Designing a minibinder for a bacterial NAD(P)H-dependent oxidoreductase

This site on a bacterial NAD(P)H-dependent oxidoreductase is built mostly of loops, mixing charged, polar and greasy side chains. A binder must cover the greasy ones while replacing the hydrogen bonds that the others lose as water leaves.

Target sequence: MKILGIPGSLRRASINRALLVSARALAPAGVELVIDDLRPIPMYDPDLDDPAALAPVEAFKQRIAEADALLIATPEYNYGIPGVLKNAIDWASRPAYRSVFAGKPCAIVSASPSLMGGVRAQGQLKQVLLGMAAEVFPHPEFAVTQAGHKLHDGELGDEPTREHLAALLVALRAWVQRRQAGPSQSEPGL

Starting binder, 93 residues: HGYDLAEMLEIYDQAANISGEDADEELAAALREQMPDASDEEIDEALDAVSRRYYELGGEFTDDVYDARRRAGSGEALDRVQSRFLAALRRAQ

In silico complex, binder last:
Amino acid sequence: MKILGIPGSLRRASINRALLVSARALAPAGVELVIDDLRPIPMYDPDLDDPAALAPVEAFKQRIAEADALLIATPEYNYGIPGVLKNAIDWASRPAYRSVFAGKPCAIVSASPSLMGGVRAQGQLKQVLLGMAAEVFPHPEFAVTQAGHKLHDGELGDEPTREHLAALLVALRAWVQRRQAGPSQSEPGL
Amino acid sequence: HGYDLAEMLEIYDQAANISGEDADEELAAALREQMPDASDEEIDEALDAVSRRYYELGGEFTDDVYDARRRAGSGEALDRVQSRFLAALRRAQ
């Protein structure tokens, strides 16, 4: 199965990208995690008609459509999700009646230097995803609190956090597989 | 040390909640303002010391955050935990 990892921040030292890099390394058998990059996506403007500017948008929508699930790792900026993440969602969800998010299995993780670990951003993102009829992974929130010194060489180095992340990925695989159950689907794998 | 620890802890907490992943850069800038003659190495040491203290104090509230997230009206419950944490940062020595 293919999971699309979406980092909600662009900065070179992104903690949430490091969380996805760690998730890719910890992915269980039969799971391929592909990490996206939102940087090429232009500011949302429904009047934009330049094919070169729109190509990254169409590619992003296609990657979502082809993925068996999304794993969205969001920082918390200003008590919410980053503008770059919401912007990408606003592009990719169009048209609403045929959104690539409708019925899409989605999991949310967060890392933040704050005490809250990004849980307020997770709450906002859950509301956005549910409003678009995405299927949000029914699992206890995974939030890396006070993440600023858990980063090591572009990955999360904290062993208890890595163990919890590995367990989350096993549970996510199982949940996605149950949703895909049926003879017309790809091999269960594993 | 050449900086006010409680003030730096408050600045770091504000940066962590508002500026997210940019919090370390904002703390470093605030430390440079209080230590204009410090070397880059001295600023890095101070940043590590302040952030370590921030995480030590925050660790005492991890269960409170977890419990608050599970309540009806969790926004108010989280705000109360955040207020208690801020009070602890202000008292830090």

Every structure and outcome here is computed rather than measured, each effect coming from a comparison of predicted interfaces. Each trial makes substitutions in the template, the best binder so far.

1. Problem: Binder N17 in helix 1 contacts target Y79 and R120. In helix 3, Y55 rests against target Q146, G148 and H149, while binder Y54 and G59 graze the surface. Hypothetically, would N17->G, Y54->H, Y55->M and G59->F make binding worse or better? Solution: Far worse, as predicted. No reliable pose emerges, so contacts cannot identify the culprit.

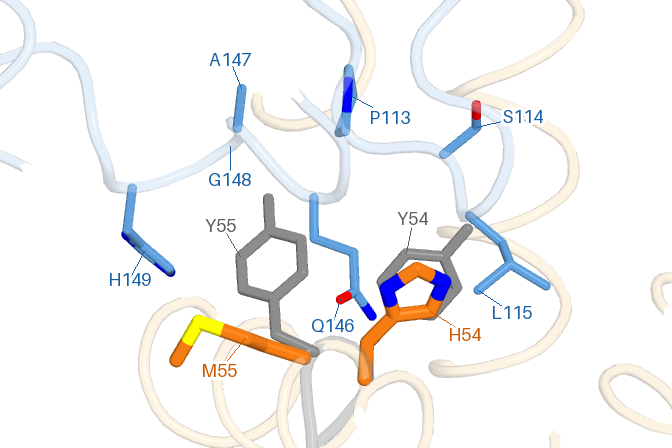
Y55->M and Y54->H near target P113, Q146 and H149, with old side chains gray, new ones orange and target residues blue. Dashes in these pictures mark polar contacts in a single prediction; the text counts only contacts that most of the models share.

2. Problem: The binder's loop residue G20 brushes target E76, Y77 and P113, and binder G59 brushes target Q146. Do G20->N and G59->T leave binding unchanged? Solution: No, predicted binding goes down. N20 gains packing and a hydrogen bond to target S112, and T59 adds nothing. Binder N17 and Y55 lose their packing with target Y79 and G148 respectively, suggesting that a larger loop residue displaces other contacts.

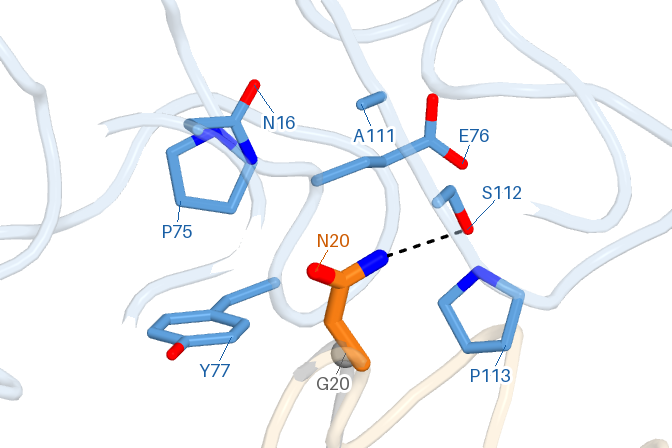
G20->N beside target P75, E76, Y77 and S112.

3. Problem: Binder Y54 skims target P113 to L115 and Q146, while Q82 in helix 4 lies against target M116. Do Y54->T and Q82->R improve binding? Solution: No, the prediction is roughly neutral. R82 hydrogen-bonds to target Y79 and T54 makes a backbone bond with target Q146, but losses at binder N17 and Y55 may cancel these gains. The template stays.

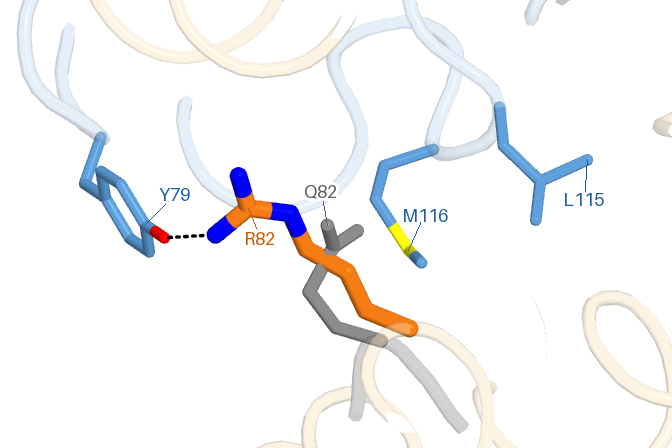
Q82->R near target Y79, L115 and M116.

4. Problem: Binder F61 in helix 3 leans on target L115. Is F61->K an upgrade? Solution: No, a predicted downgrade. K61 finds no lasting partner, and binder R69 loses some contact with target E141. A charged lysine probably covers leucine poorly compared with a hydrophobic ring.

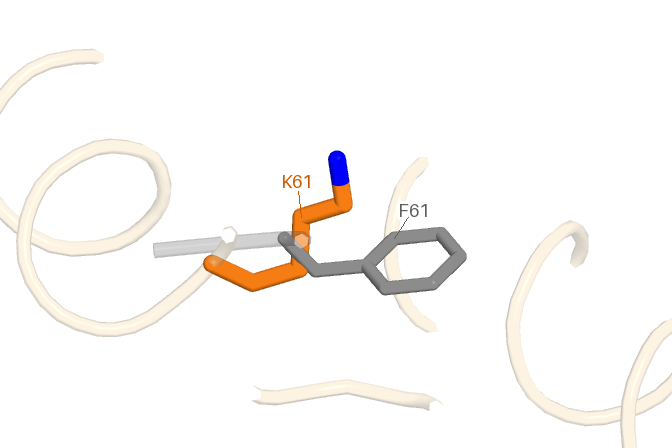
F61->K, with the old binder overlaid on the new pose and no target residue near enough to draw.

5. Problem: In helix 1, A16 touches target P113 and S114, and N17 meets target Y79 and R120. E25 in helix 2 pairs with target R11, and L78 in helix 4 covers target M116. Claim: the A16->L, N17->A, E25->R, L78->W variant and the template bind about equally. True or false? Solution: False; the variant is predicted to bind worse. L16 keeps its partners, A17 gains backbone bonds, and W78 reaches target V119 and E141. However, R25 forfeits the salt bridge and binder E21 loses some packing. Repulsion from target R11 is a plausible, unisolated cause.

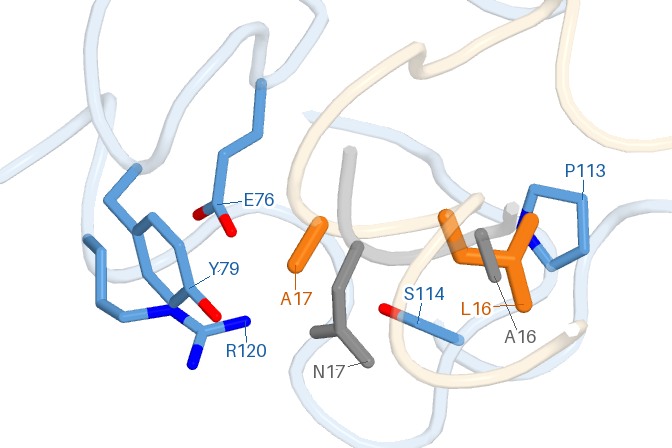
N17->A and A16->L near target Y79, P113, S114 and R120.

6. Problem: Binder Y55 hydrogen-bonds to the backbone of target G148. Is Y55->F a neutral change for binding? Solution: Yes, neutral in the prediction. F55 loses G148 but still lies against target Q146 and H149, so the hydroxyl seems dispensable. The template stays.

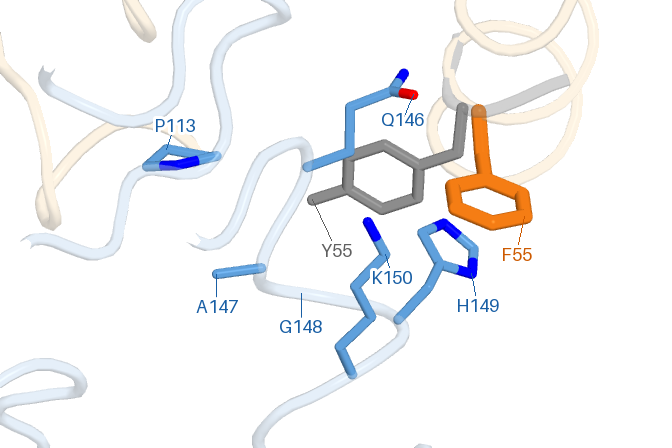
Y55->F beside target Q146, G148 and H149.

7. Problem: Binder A16 touches target P113 and S114, while R69 in helix 3 meets target V119 and forms a salt bridge with target E141. Would A16->V and R69->K make binding worse or better? Solution: Worse, as modelled. V16 keeps the same partners, but K69 retains only V119. Lysine probably cannot reproduce arginine's simultaneous hold on the side chain and backbone of E141, though valine may also contribute.

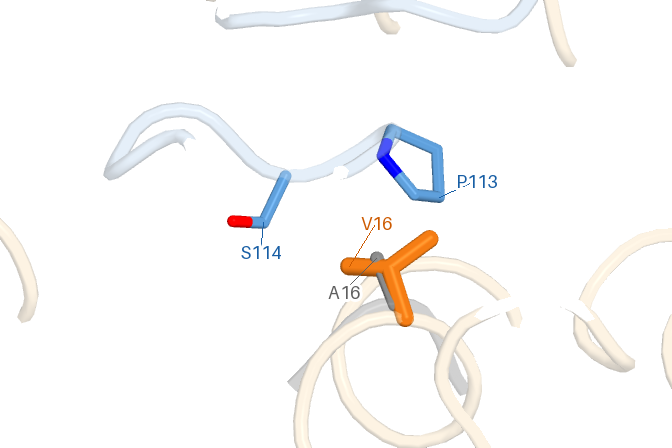
A16->V against target P113 and S114.

8. Problem: In helix 1, I18 contacts target N78 and Y79, and S19 grazes target Y77. Binder E25 pairs with target R11, and binder Y55 bonds to target G148. Do I18->H, S19->H, E25->D and Y55->F leave binding unchanged? Solution: No, predicted binding goes up, and this becomes the template. H18 adds a hydrogen bond to target N78, H19 makes only glancing contact, and D25 keeps the salt bridge. Binder G20 and D22 gain bonds to target E76 and Y77 respectively. Since Y55->F alone is neutral, this richer polar network probably explains the gain.

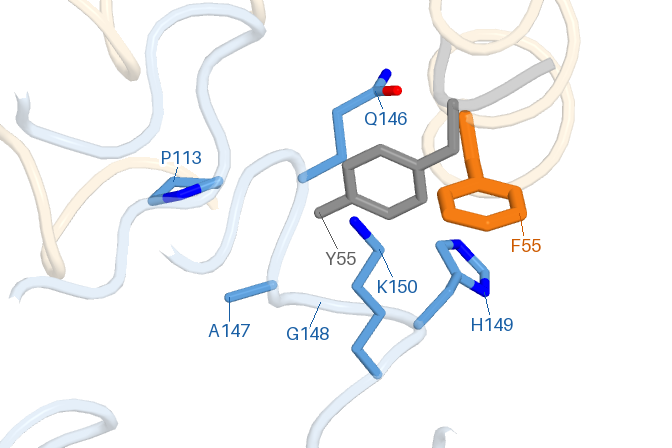
Y55->F near target Q146, H149 and K150.

9. Problem: The binder's loop residue E21 hydrogen-bonds to target S9, S14 and N16, and to the backbone of target I15 and N16. Does E21->D improve binding? Solution: No, it makes predicted binding worse. D21 holds S9 and I15 but loses S14 and N16. The charge is unchanged, so shorter reach is the likely cause.

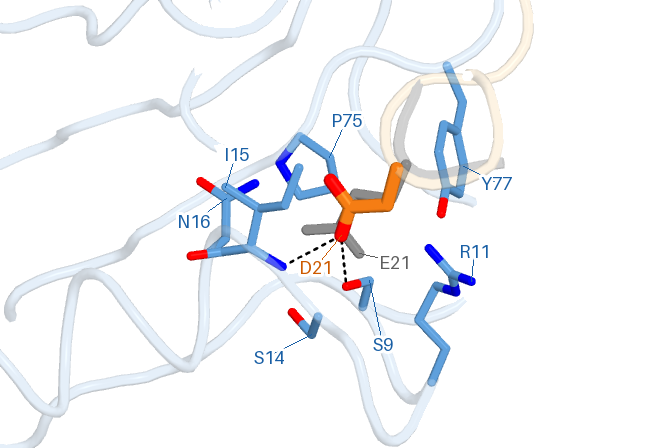
E21->D among target S9, S14, I15 and N16.

10. Problem: Binder E21 occupies that polar pocket, and A23 in helix 2 skims target P113. Is E21->H with A23->G an upgrade? Solution: No, a computed downgrade. H21 loses the pocket's hydrogen bonds, G23 has no steady partner, and binder D22 releases target R11 and Y77. A histidine ring apparently cannot replace a carboxylate among these hydrogen-bond donors.

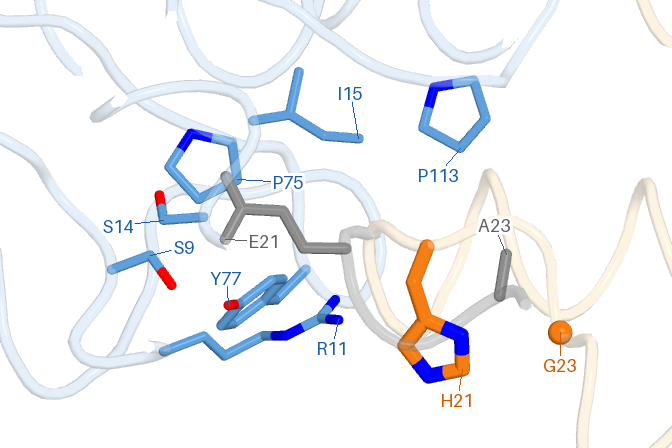
E21->H and A23->G near target S9, R11 and P113.

11. Problem: Binder E21 fills the pocket and D25 pairs with target R11. In helix 3, F55 meets target Q146, H149 and K150, and G58 grazes target L115 and Q146. Claim: the E21->D, D25->Q, F55->M, G58->F variant and the template bind about equally. True or false? Solution: False; predicted binding is far worse. There is no dependable pose to inspect. E21->D hurts alone, and the other substitutions presumably compound it.

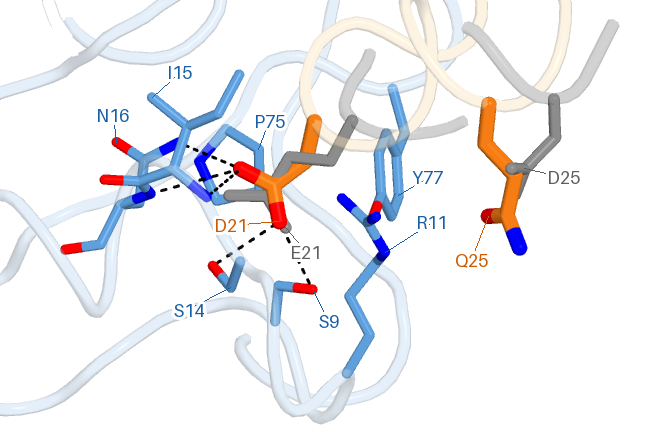
E21->D and D25->Q near target S9, R11 and N16.

12. Problem: Binder G59 in helix 3 only brushes target Q146. Is G59->D a neutral change? Solution: No, it is predicted to be beneficial, and it joins the template. D59 hydrogen-bonds to Q146, whose amide suits a carboxylate. This apparently outweighs a lost bond between binder S51 and target H149.

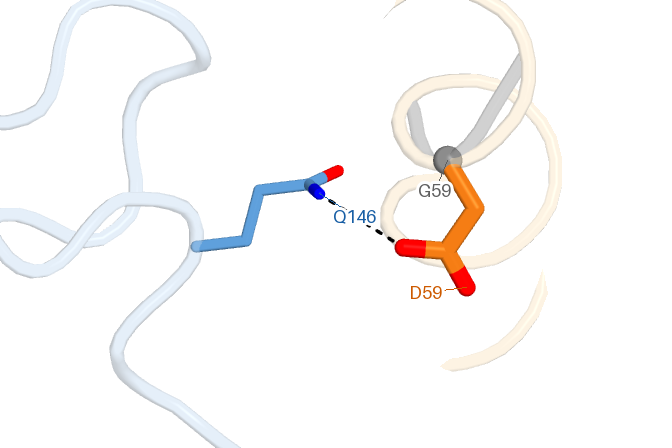
G59->D beside target Q146.

13. Problem: Binder G20 now bonds backbone to backbone with target E76. Would G20->L make binding worse or better? Solution: Far worse, in the prediction. L20 trades that bond for packing against target N78, and binder E21 loses bonds to target R11, S14 and N16. As with asparagine earlier, a side chain here probably disturbs a loop fit that glycine allows.

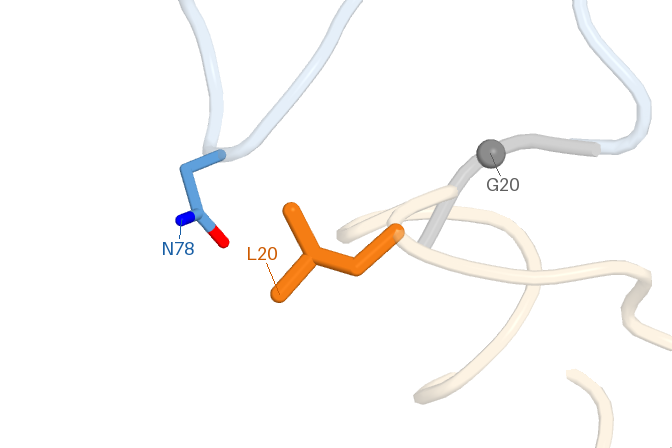
G20->L near target N78, with the old binder overlaid on the new pose.

14. Problem: Binder A16 rests on target P113 and S114, and binder E21 holds its pocket. Do A16->I and E21->T leave binding unchanged? Solution: No, predicted binding drops sharply, leaving no trustworthy pose. Threonine lacks glutamate's reach and charge, a likely cause, though isoleucine's share is unknown.

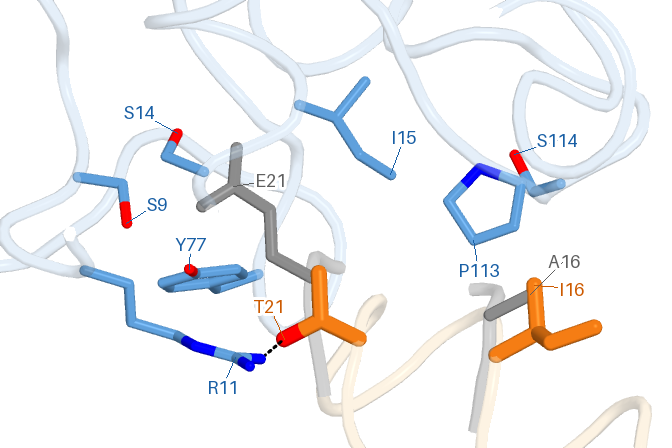
E21->T and A16->I near target S9, R11, P113 and S114.

15. Problem: Binder S74 in helix 4 has no lasting contact with the target. Does S74->R improve binding? Solution: Yes, as modelled, and the template takes it. R74 forms a salt bridge with target E141 and bonds to the backbone of target V119. Arginine's length probably spans a gap that serine cannot.

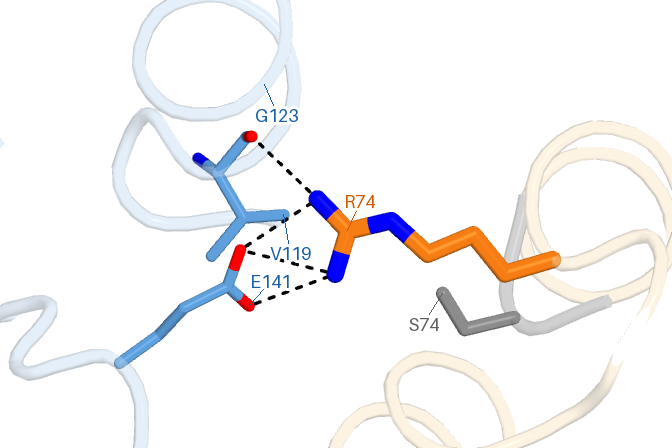
S74->R near target V119 and E141.

16. Problem: Binder N17 hydrogen-bonds to target R120, while the binder's loop residue R71 has no steady target partner. Is N17->Y with R71->A an upgrade? Solution: Yes, a predicted upgrade, and both are kept. Y17 nestles against target Y79, S114 and M116 and bonds backbone to backbone with target N78 and Y79. Binder D79 now pairs with target R120. A71 makes no steady contact, so the ring's broad packing is the likelier cause, though neither substitution is tested alone.

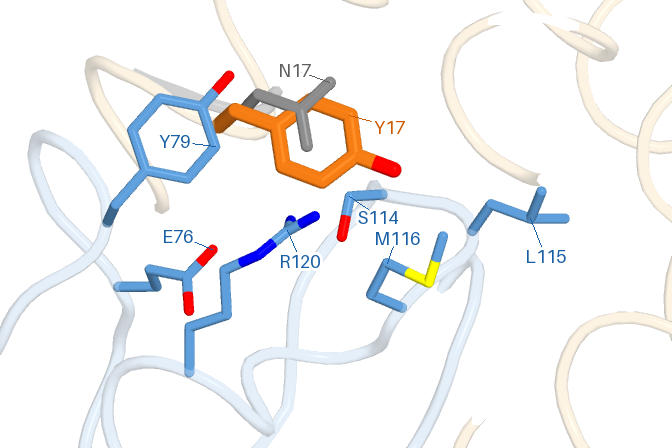
N17->Y among target Y79, S114, M116 and R120.

The best design is this last template, predicted to bind far better than the start, with a confidently modelled interface. It carries N17->Y, I18->H, S19->H, E25->D, Y55->F, G59->D, R71->A and S74->R.

Final sequence: HGYDLAEMLEIYDQAAYHHGEDADDELAAALREQMPDASDEEIDEALDAVSRRYFELGDEFTDDVYDARRAAGRGEALDRVQSRFLAALRRAQ

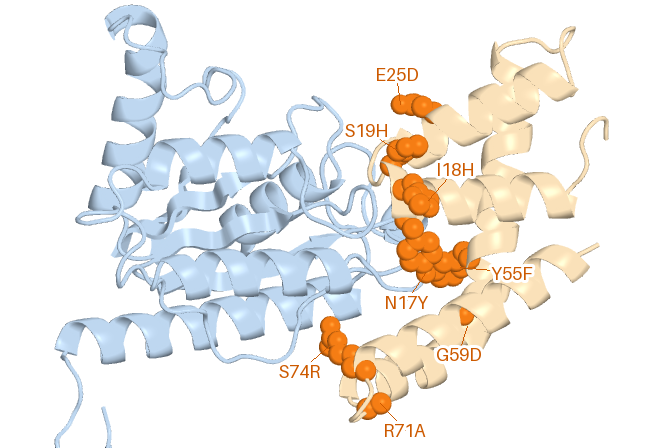
The final complex, with the target pale blue, the binder pale orange and side chains that differ from the start as orange spheres.

The predictions favor a binder loop with glycine at 20 and glutamate at 21, reaching the target's S9, S14 and N16. Nearby they favor acids at 22 and 25 facing target R11, tyrosine at 17 against target Y79, and histidine at 18 bonding to target N78. Hydrophobic binder residues F61, V65, L78 and F85 cover target L115 and M116. Arginines at 69 and 74 engage target E141, while an aromatic ring at 55 and aspartate at 59 meet target Q146.

They disfavor bulk at binder position 20, shortening or neutralizing E21, and lysine at 61. Larger residues at 16, arginine at 25 and lysine at 69 also look risky, though each appears only alongside other substitutions.